# Mutating a minibinder against 8-oxo-dGTP diphosphatase

The target is 8-oxo-dGTP diphosphatase from Alphaproteobacteria.

Target sequence: MTKLVLVVAAALFNERGEVLLAQRPEGKSMAGLWEFPGGKIEAGETPEIALARELNEELGIVCKPEDFQSITFVSHSYEDFHLLMPLFGLKEWRGELRSIEGQVLEWVNIDRLHDYPAPAADIPIFNELIARKHHAETSEKARDCL

Starting binder, the first template: QEDDDDDEDDEEFELVQDIFRVMQRAAAERLRWRGELGADDEAFRQLYAYDPEFRRGFRVYQRFMAEYEARKARR

Predicted complex (target, then binder):
Amino acid sequence: MTKLVLVVAAALFNERGEVLLAQRPEGKSMAGLWEFPGGKIEAGETPEIALARELNEELGIVCKPEDFQSITFVSHSYEDFHLLMPLFGLKEWRGELRSIEGQVLEWVNIDRLHDYPAPAADIPIFNELIARKHHAETSEKARDCL
Amino acid sequence: QEDDDDDEDDEEFELVQDIFRVMQRAAAERLRWRGELGADDEAFRQLYAYDPEFRRGFRVYQRFMAEYEARKARR
């Protein structure tokens, strides 16, 4: 039998273009590692609805599921299960972002993502975000030169 | 009646379909940004051929779909 673990995560961007990371608390697997906010998808939820719920529970913000933009995903095989984790981007939300569950939160310059220890499965996400930032900066500079 | 069990299977099926839809969209955007994929109907074949993480995810999706159809046929 195929066992799937279905998780959603968010890359929240602030006005400076930084992305939010949350540090795993002590007493959990991979304690001290940094990850994107998110959680498991519950029965009856779409991925976007699940993510809006998780962000409200963890960070206190209110998000519209239709505002989430697909960025990348993790597809990773473990001994006993397969992880599928889409990553969505979001730039706007309502409410003041805060740490409701006590995680350490940090706005991270995308060029410095690799300074933050993270699960190995998340490293390709760091690379994707860096590549997307670089592409956007190149396109913007081209328009400015015209 | 086993309608409740059928509803739970259908919800899991829809969730897995939604996840795969999101993954496929994200993978296609990734290849397009890198110049490795054209914007045409062949996108899935290129994803399967050139994206190992998408390929693994799709194979898992296929197994799940086969198991779901087998359970549905026994109803």

The structures are predictions, and every effect on binding is judged from the modelled interface rather than measured.

## 1. E53→D

The E53→D mutant is predicted to bind about as well as the template, which stays. In the binder's third helix, E53 lies against target F73 and S75, with a backbone hydrogen bond to S75. The shorter aspartate keeps the S75 contacts but lets go of F73, so glutamate's contact with that ring probably contributes little.

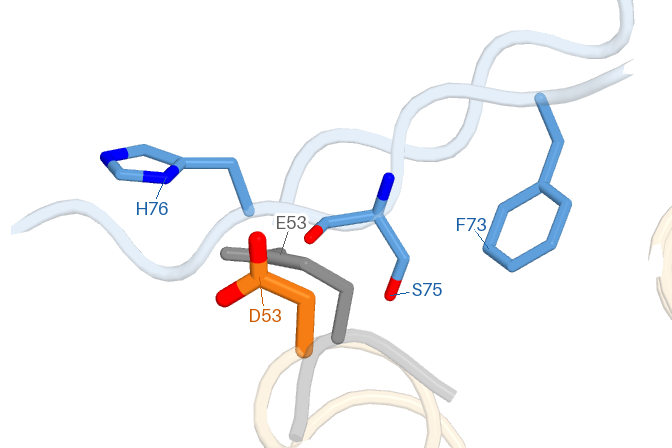
Binder E53→D beside target F73, S75 and H76, with the old side chain gray, the new one orange and target residues blue. Each close-up shows one of several predicted models, with close polar atoms joined by dashes; only those that persist from model to model count as bonds in the text.

## 2. W33→R and R56→D

With W33→R and R56→D, the binder is predicted to bind better, and this becomes the template. W33, in the first helix, rests on target R132 and H135. Arginine keeps both contacts and adds a salt bridge to target E128 and a backbone hydrogen bond to H135, though it brings a like charge near R132. Binder position 56 only grazes the target before and after. The salt bridge is a plausible source of the gain, but neither mutation is tested alone.

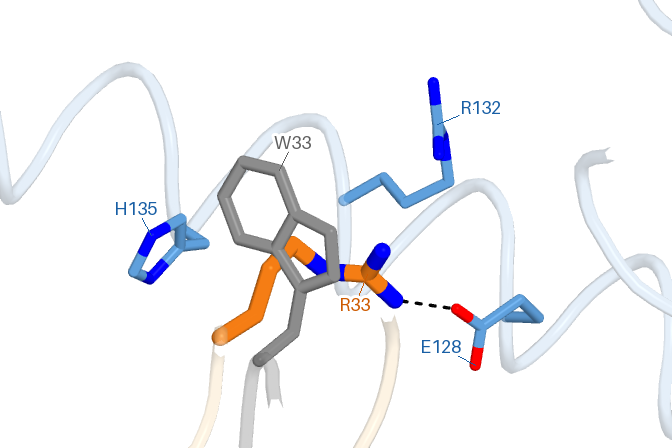
Binder W33→R with target E128, R132 and H135.

## 3. E29→A

E29→A leaves predicted binding essentially unchanged and is not kept. The first-helix glutamate only brushes target R132, and alanine only brushes target S70. Position 29 seems too peripheral for the lost charge to matter.

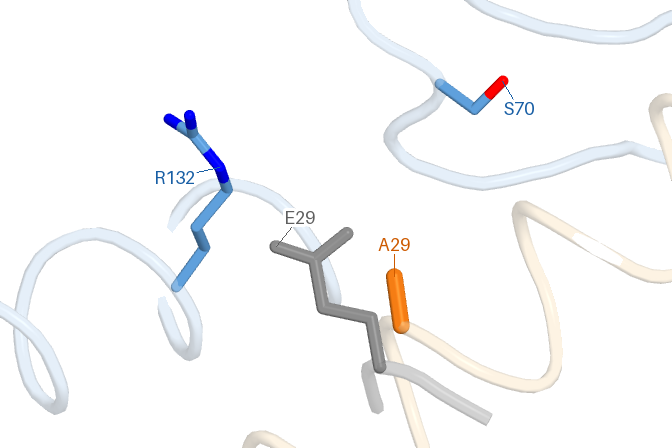
Binder E29→A near target S70 and R132.

## 4. E11→F and F54→K

By the model, the E11→F, F54→K mutant is far less likely to bind. It cannot be placed reliably on the target, so there are no new contacts to read. In the template, E11 skims the target loop at A43 and G44, while F54 lightly touches target F73. Putting a charged lysine beside that ring may be costly, but such faint contacts don't explain so large a drop.

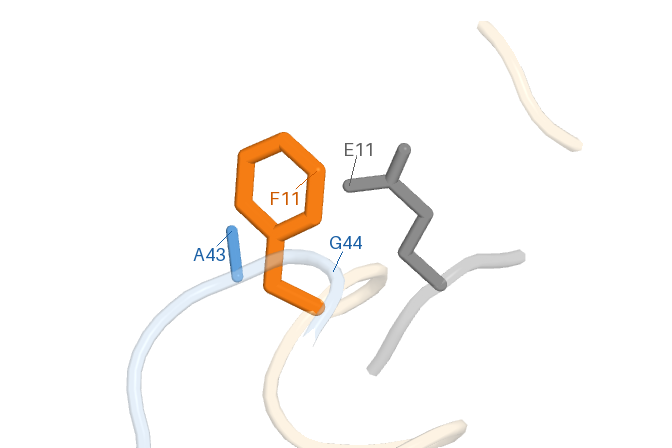
Binder E11→F near target A43 and G44, with the mutant overlaid on the template's pose.

## 5. R30→M and R63→I

Combining R30→M with R63→I gives a mutant predicted to bind worse. Binder R30 hydrogen-bonds to target T72 and forms a salt bridge with E128. Methionine still touches E128 but replaces neither polar interaction. Binder R63 merely grazes target M1, and isoleucine finds no lasting contact. I suspect position 30, though the pairing leaves that open.

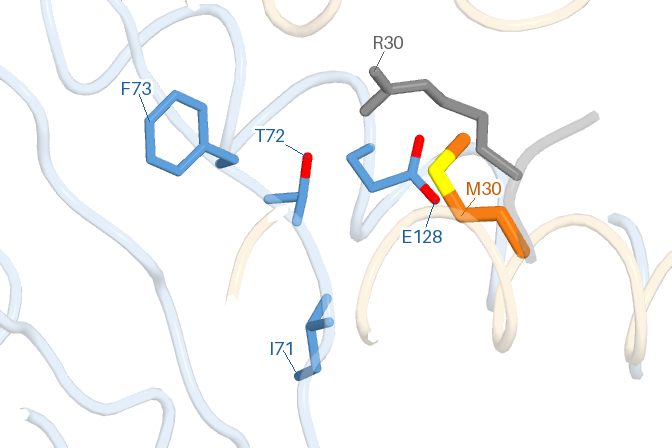
Binder R30→M among target I71, T72, F73 and E128.

## 6. E53→M

E53→M is predicted to bind better and is carried forward. Where the binder's glutamate now touches only target F73, methionine lies across F73, V74, S75 and P124. A flexible, nonpolar side chain probably suits this largely hydrophobic patch better than either acid. Elsewhere, binder F54 settles against F73, D56 hydrogen-bonds to S75, and E67 hydrogen-bonds to target T2.

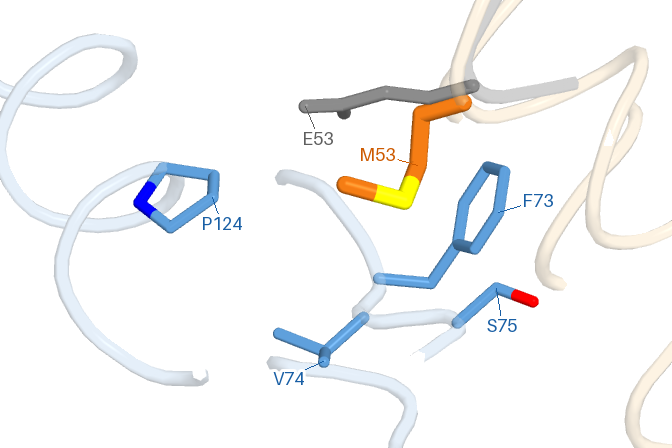
Binder E53→M with target F73, V74, S75 and P124.

## 7. E67→Q

The model makes E67→Q less likely to bind. From the third helix, E67 contacts target M1 and T2, hydrogen-bonding to both the backbone and side chain of T2. Glutamine retains only the M1 contact, and binder M53 slips off target V74 and S75. The two side chains are nearly the same size, which suggests that the carboxylate is the better hydrogen-bond acceptor here.

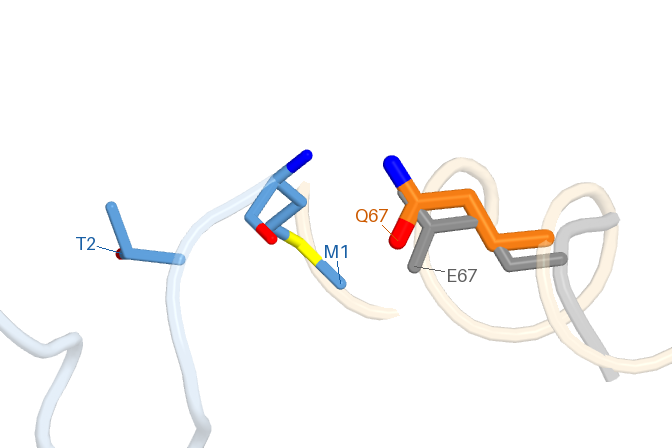
Binder E67→Q at target M1 and T2.

## 8. D18→L and V22→A

Predicted binding improves with D18→L and V22→A, making this the new template. Binder position 18 sits on target P47 either way, but leucine offers the proline ring a nonpolar partner. One helical turn along, alanine keeps valine's contact with target P86 and gives up F88. Binder E11 and L15 now reach target A43, and L15 also gains E42 while leaving L6. The helix may be seating differently, with either mutation or both responsible.

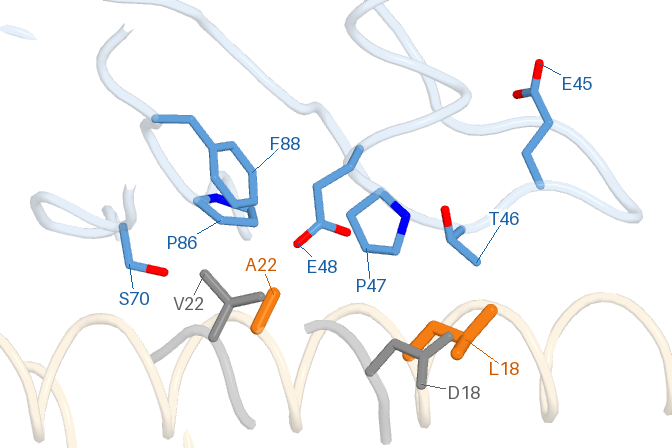
Binder D18→L and V22→A near target P47, P86 and F88.

## 9. R63→E and F64→Q

The R63→E, F64→Q mutant is predicted to bind worse. Binder position 63 stays marginal, brushing target M1 instead of T2. Q64 still touches target L4, as F64 does, but a polar amide is probably a poorer match for leucine than an aromatic ring. Binder V16 also loses target L4 and L6, so that hydrophobic patch appears less well covered.

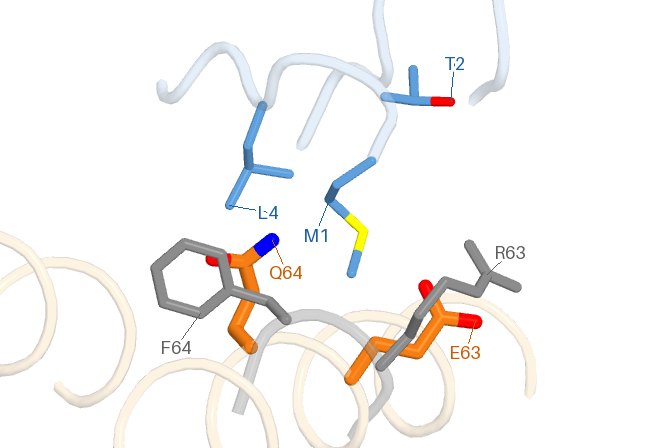
Binder R63→E and F64→Q by target M1, T2 and L4.

## 10. E67→I

E67→I is predicted to bind much worse. Isoleucine cannot make glutamate's hydrogen bonds to target T2, and it loses M1 as well. Farther away, the salt bridge from binder R33 to target E128 disappears. Together with the glutamine result, this suggests that E67 anchors the third helix to the target's N-terminus.

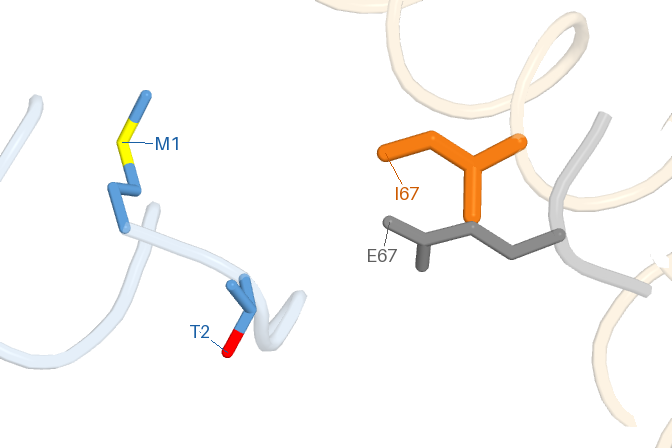
Binder E67→I beside target M1 and T2.

## 11. A26→E and R30→H

With A26→E and R30→H, binding is far less likely by the model, and no dependable binding position emerges. In the template, A26 sits against target T72 and F73, while R30 hydrogen-bonds to T72 and touches F73 and E128. Glutamate may be too large and polar for the first spot, and histidine too short for the second. Either could account for the drop.

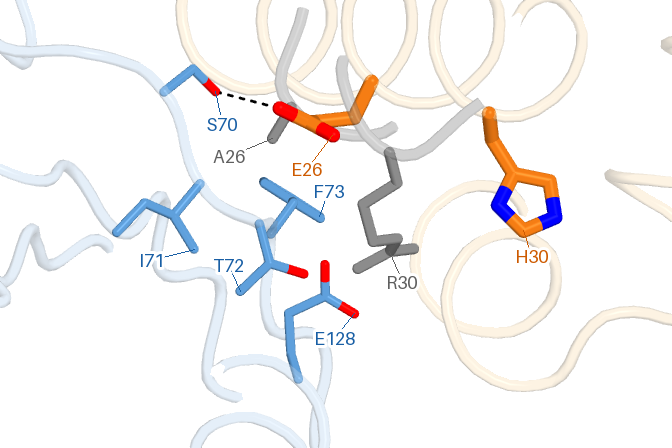
Binder A26→E and R30→H around target T72, F73 and E128.

## 12. M53→Q and R63→N

M53→Q with R63→N is predicted to bind worse. Glutamine keeps target F73 but loses methionine's contacts with V74, S75 and P124, consistent with a preference for nonpolar packing here. Binder N63 is hardly in contact, yet nearby E67 loses its hydrogen bonds to target T2, so the cost may come from both ends of the third helix.

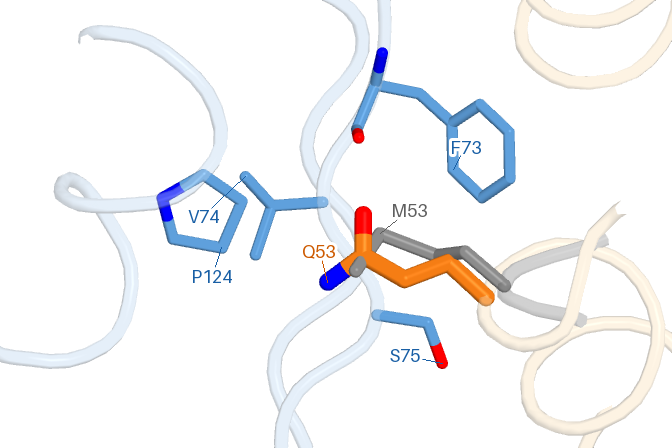
Binder M53→Q with target F73, V74, S75 and P124.

## 13. R63→Y and R71→F

A large fall in predicted binding follows R63→Y and R71→F. Binder position 63 loses its faint touch on target T2, while F71 rests on target M1 just as R71 does. In the first helix, L15 shifts from target E42 and A43 to L6, and A26 leaves F73. The contacts at the mutated sites don't account for the size of the loss.

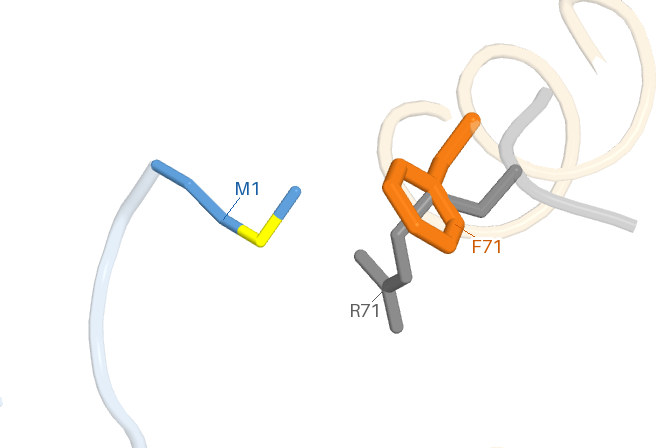
Binder R71→F against target M1.

## 14. E11→D and A26→S

The E11→D, A26→S mutant is much less likely to bind, by the model. The shorter D11 no longer reaches target A43, and binder L15 also leaves that loop. S26 gains a hydrogen bond to the backbone of target T72 but loses alanine's contact with F73. The new bond evidently does not make up for what the pair gives away.

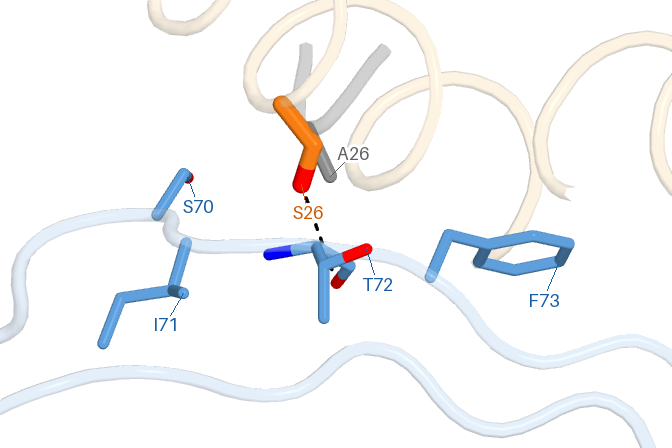
Binder A26→S beside target T72 and F73.

## 15. G57→H

On its own, G57→H is predicted to bind far worse. Glycine makes just a backbone hydrogen bond to target S75. Histidine also hydrogen-bonds to S75 and presses against F73, S75 and L84, but binder E11 and L15 lose their hold on the target loop around A43. The likely explanation is that a bulky ring here wedges the binder out of its preferred seat, despite the extra local contacts.

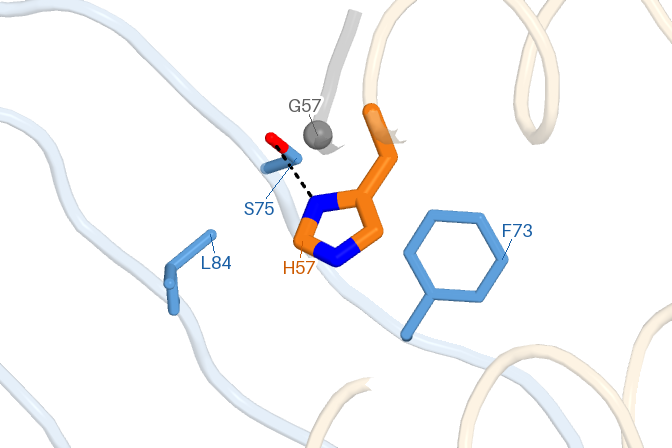
Binder G57→H among target F73, S75 and L84.

## 16. E29→V and F64→Y

E29→V together with F64→Y is predicted to bind better and takes over as the template. Binder V29 only skims target S70 and I71, and Y64 preserves the aromatic contact with target L4. So little changes that the contacts don't explain the gain. The earlier neutral E29→A result doesn't tell us what valine contributes, so neither mutation gets sole credit.

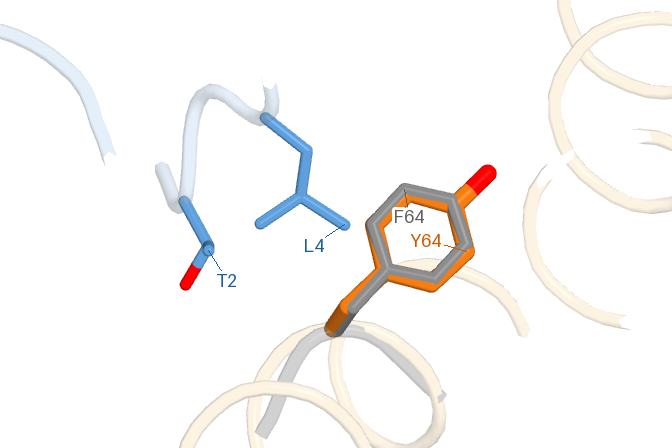
Binder F64→Y near target T2 and L4.

## 17. V16→A and R30→I

Pairing V16→A with R30→I makes binding far less likely, by the model. Binder V16 covers target L4 and L6, which alanine fails to reach. I30 touches target T72 and E128 but cannot supply arginine's hydrogen bonds to T72 and the F73 backbone. Hydrophobic packing and polar anchoring are lost together, and both may matter.

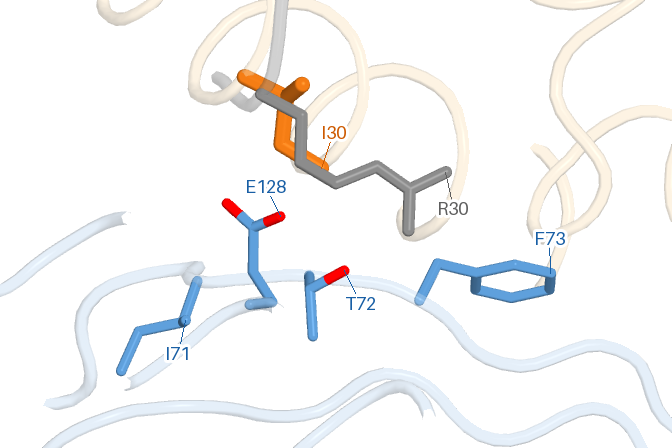
Binder R30→I with target I71, T72, F73 and E128.

## 18. F54→G

The F54→G mutant is predicted to bind much worse. Binder F54 packs against target F73, which glycine hardly touches. Its neighbours suffer too: M53 loses target P124, and D56 loses its hydrogen bond to S75. The ring probably supports this whole stretch of the interface, and glycine may also loosen the helix.

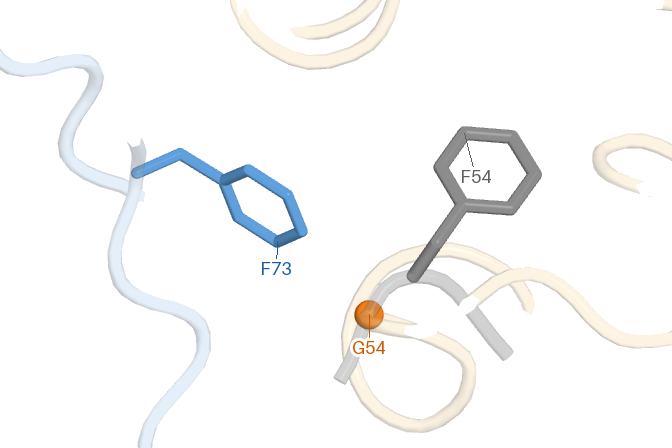
Binder F54→G next to target F73.

## What the target wants

The best design is mutant 16, predicted to bind far better than the starting binder. It carries D18→L, V22→A, E29→V, W33→R, E53→M, R56→D and F64→Y.

Final sequence: QEDDDDDEDDEEFELVQLIFRAMQRAAAVRLRRRGELGADDEAFRQLYAYDPMFRDGFRVYQRYMAEYEARKARR

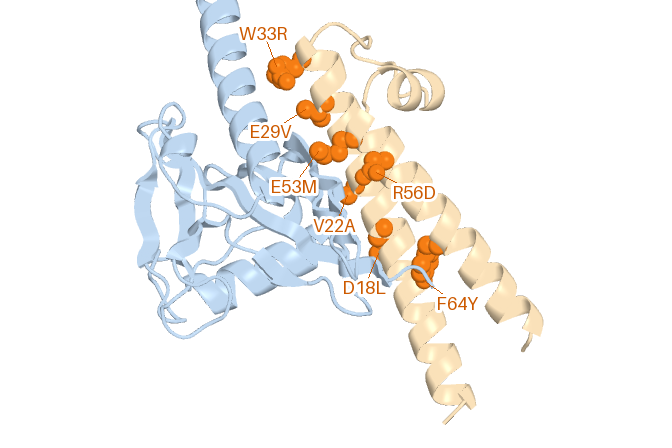
The final complex, with the target pale blue, the binder pale orange and side chains that differ from the start as orange spheres.

The predictions favor a hydrophobic face spread across the binder's first and third helices. L15, V16, I19 and M23 cover target L4, L6, I41, L84 and P86, while L18 meets P47 and an aromatic at 64 meets L4. Around target F73, the clearest preferences are a flexible nonpolar side chain at binder position 53, a ring at 54 and glycine at 57. Alanine appears to suit 22 and 26, though those positions change only in pairs.

Polar anchors flank this face. The model favors glutamate at binder position 67 for hydrogen bonds to target T2. It also appears to favor arginine at 30 for target T72 and F73, and at 33 for E128. Binder R25 and R34, never mutated, form salt bridges with target E48 and E128.

The predictions argue against bulk at binder position 57, polar residues at 53, removing the ring at 54, and giving up the carboxylate at 67. Every mutant that replaces E11, A26, R30 or R63 also fares worse, but each carries a second mutation, so those warnings are less certain.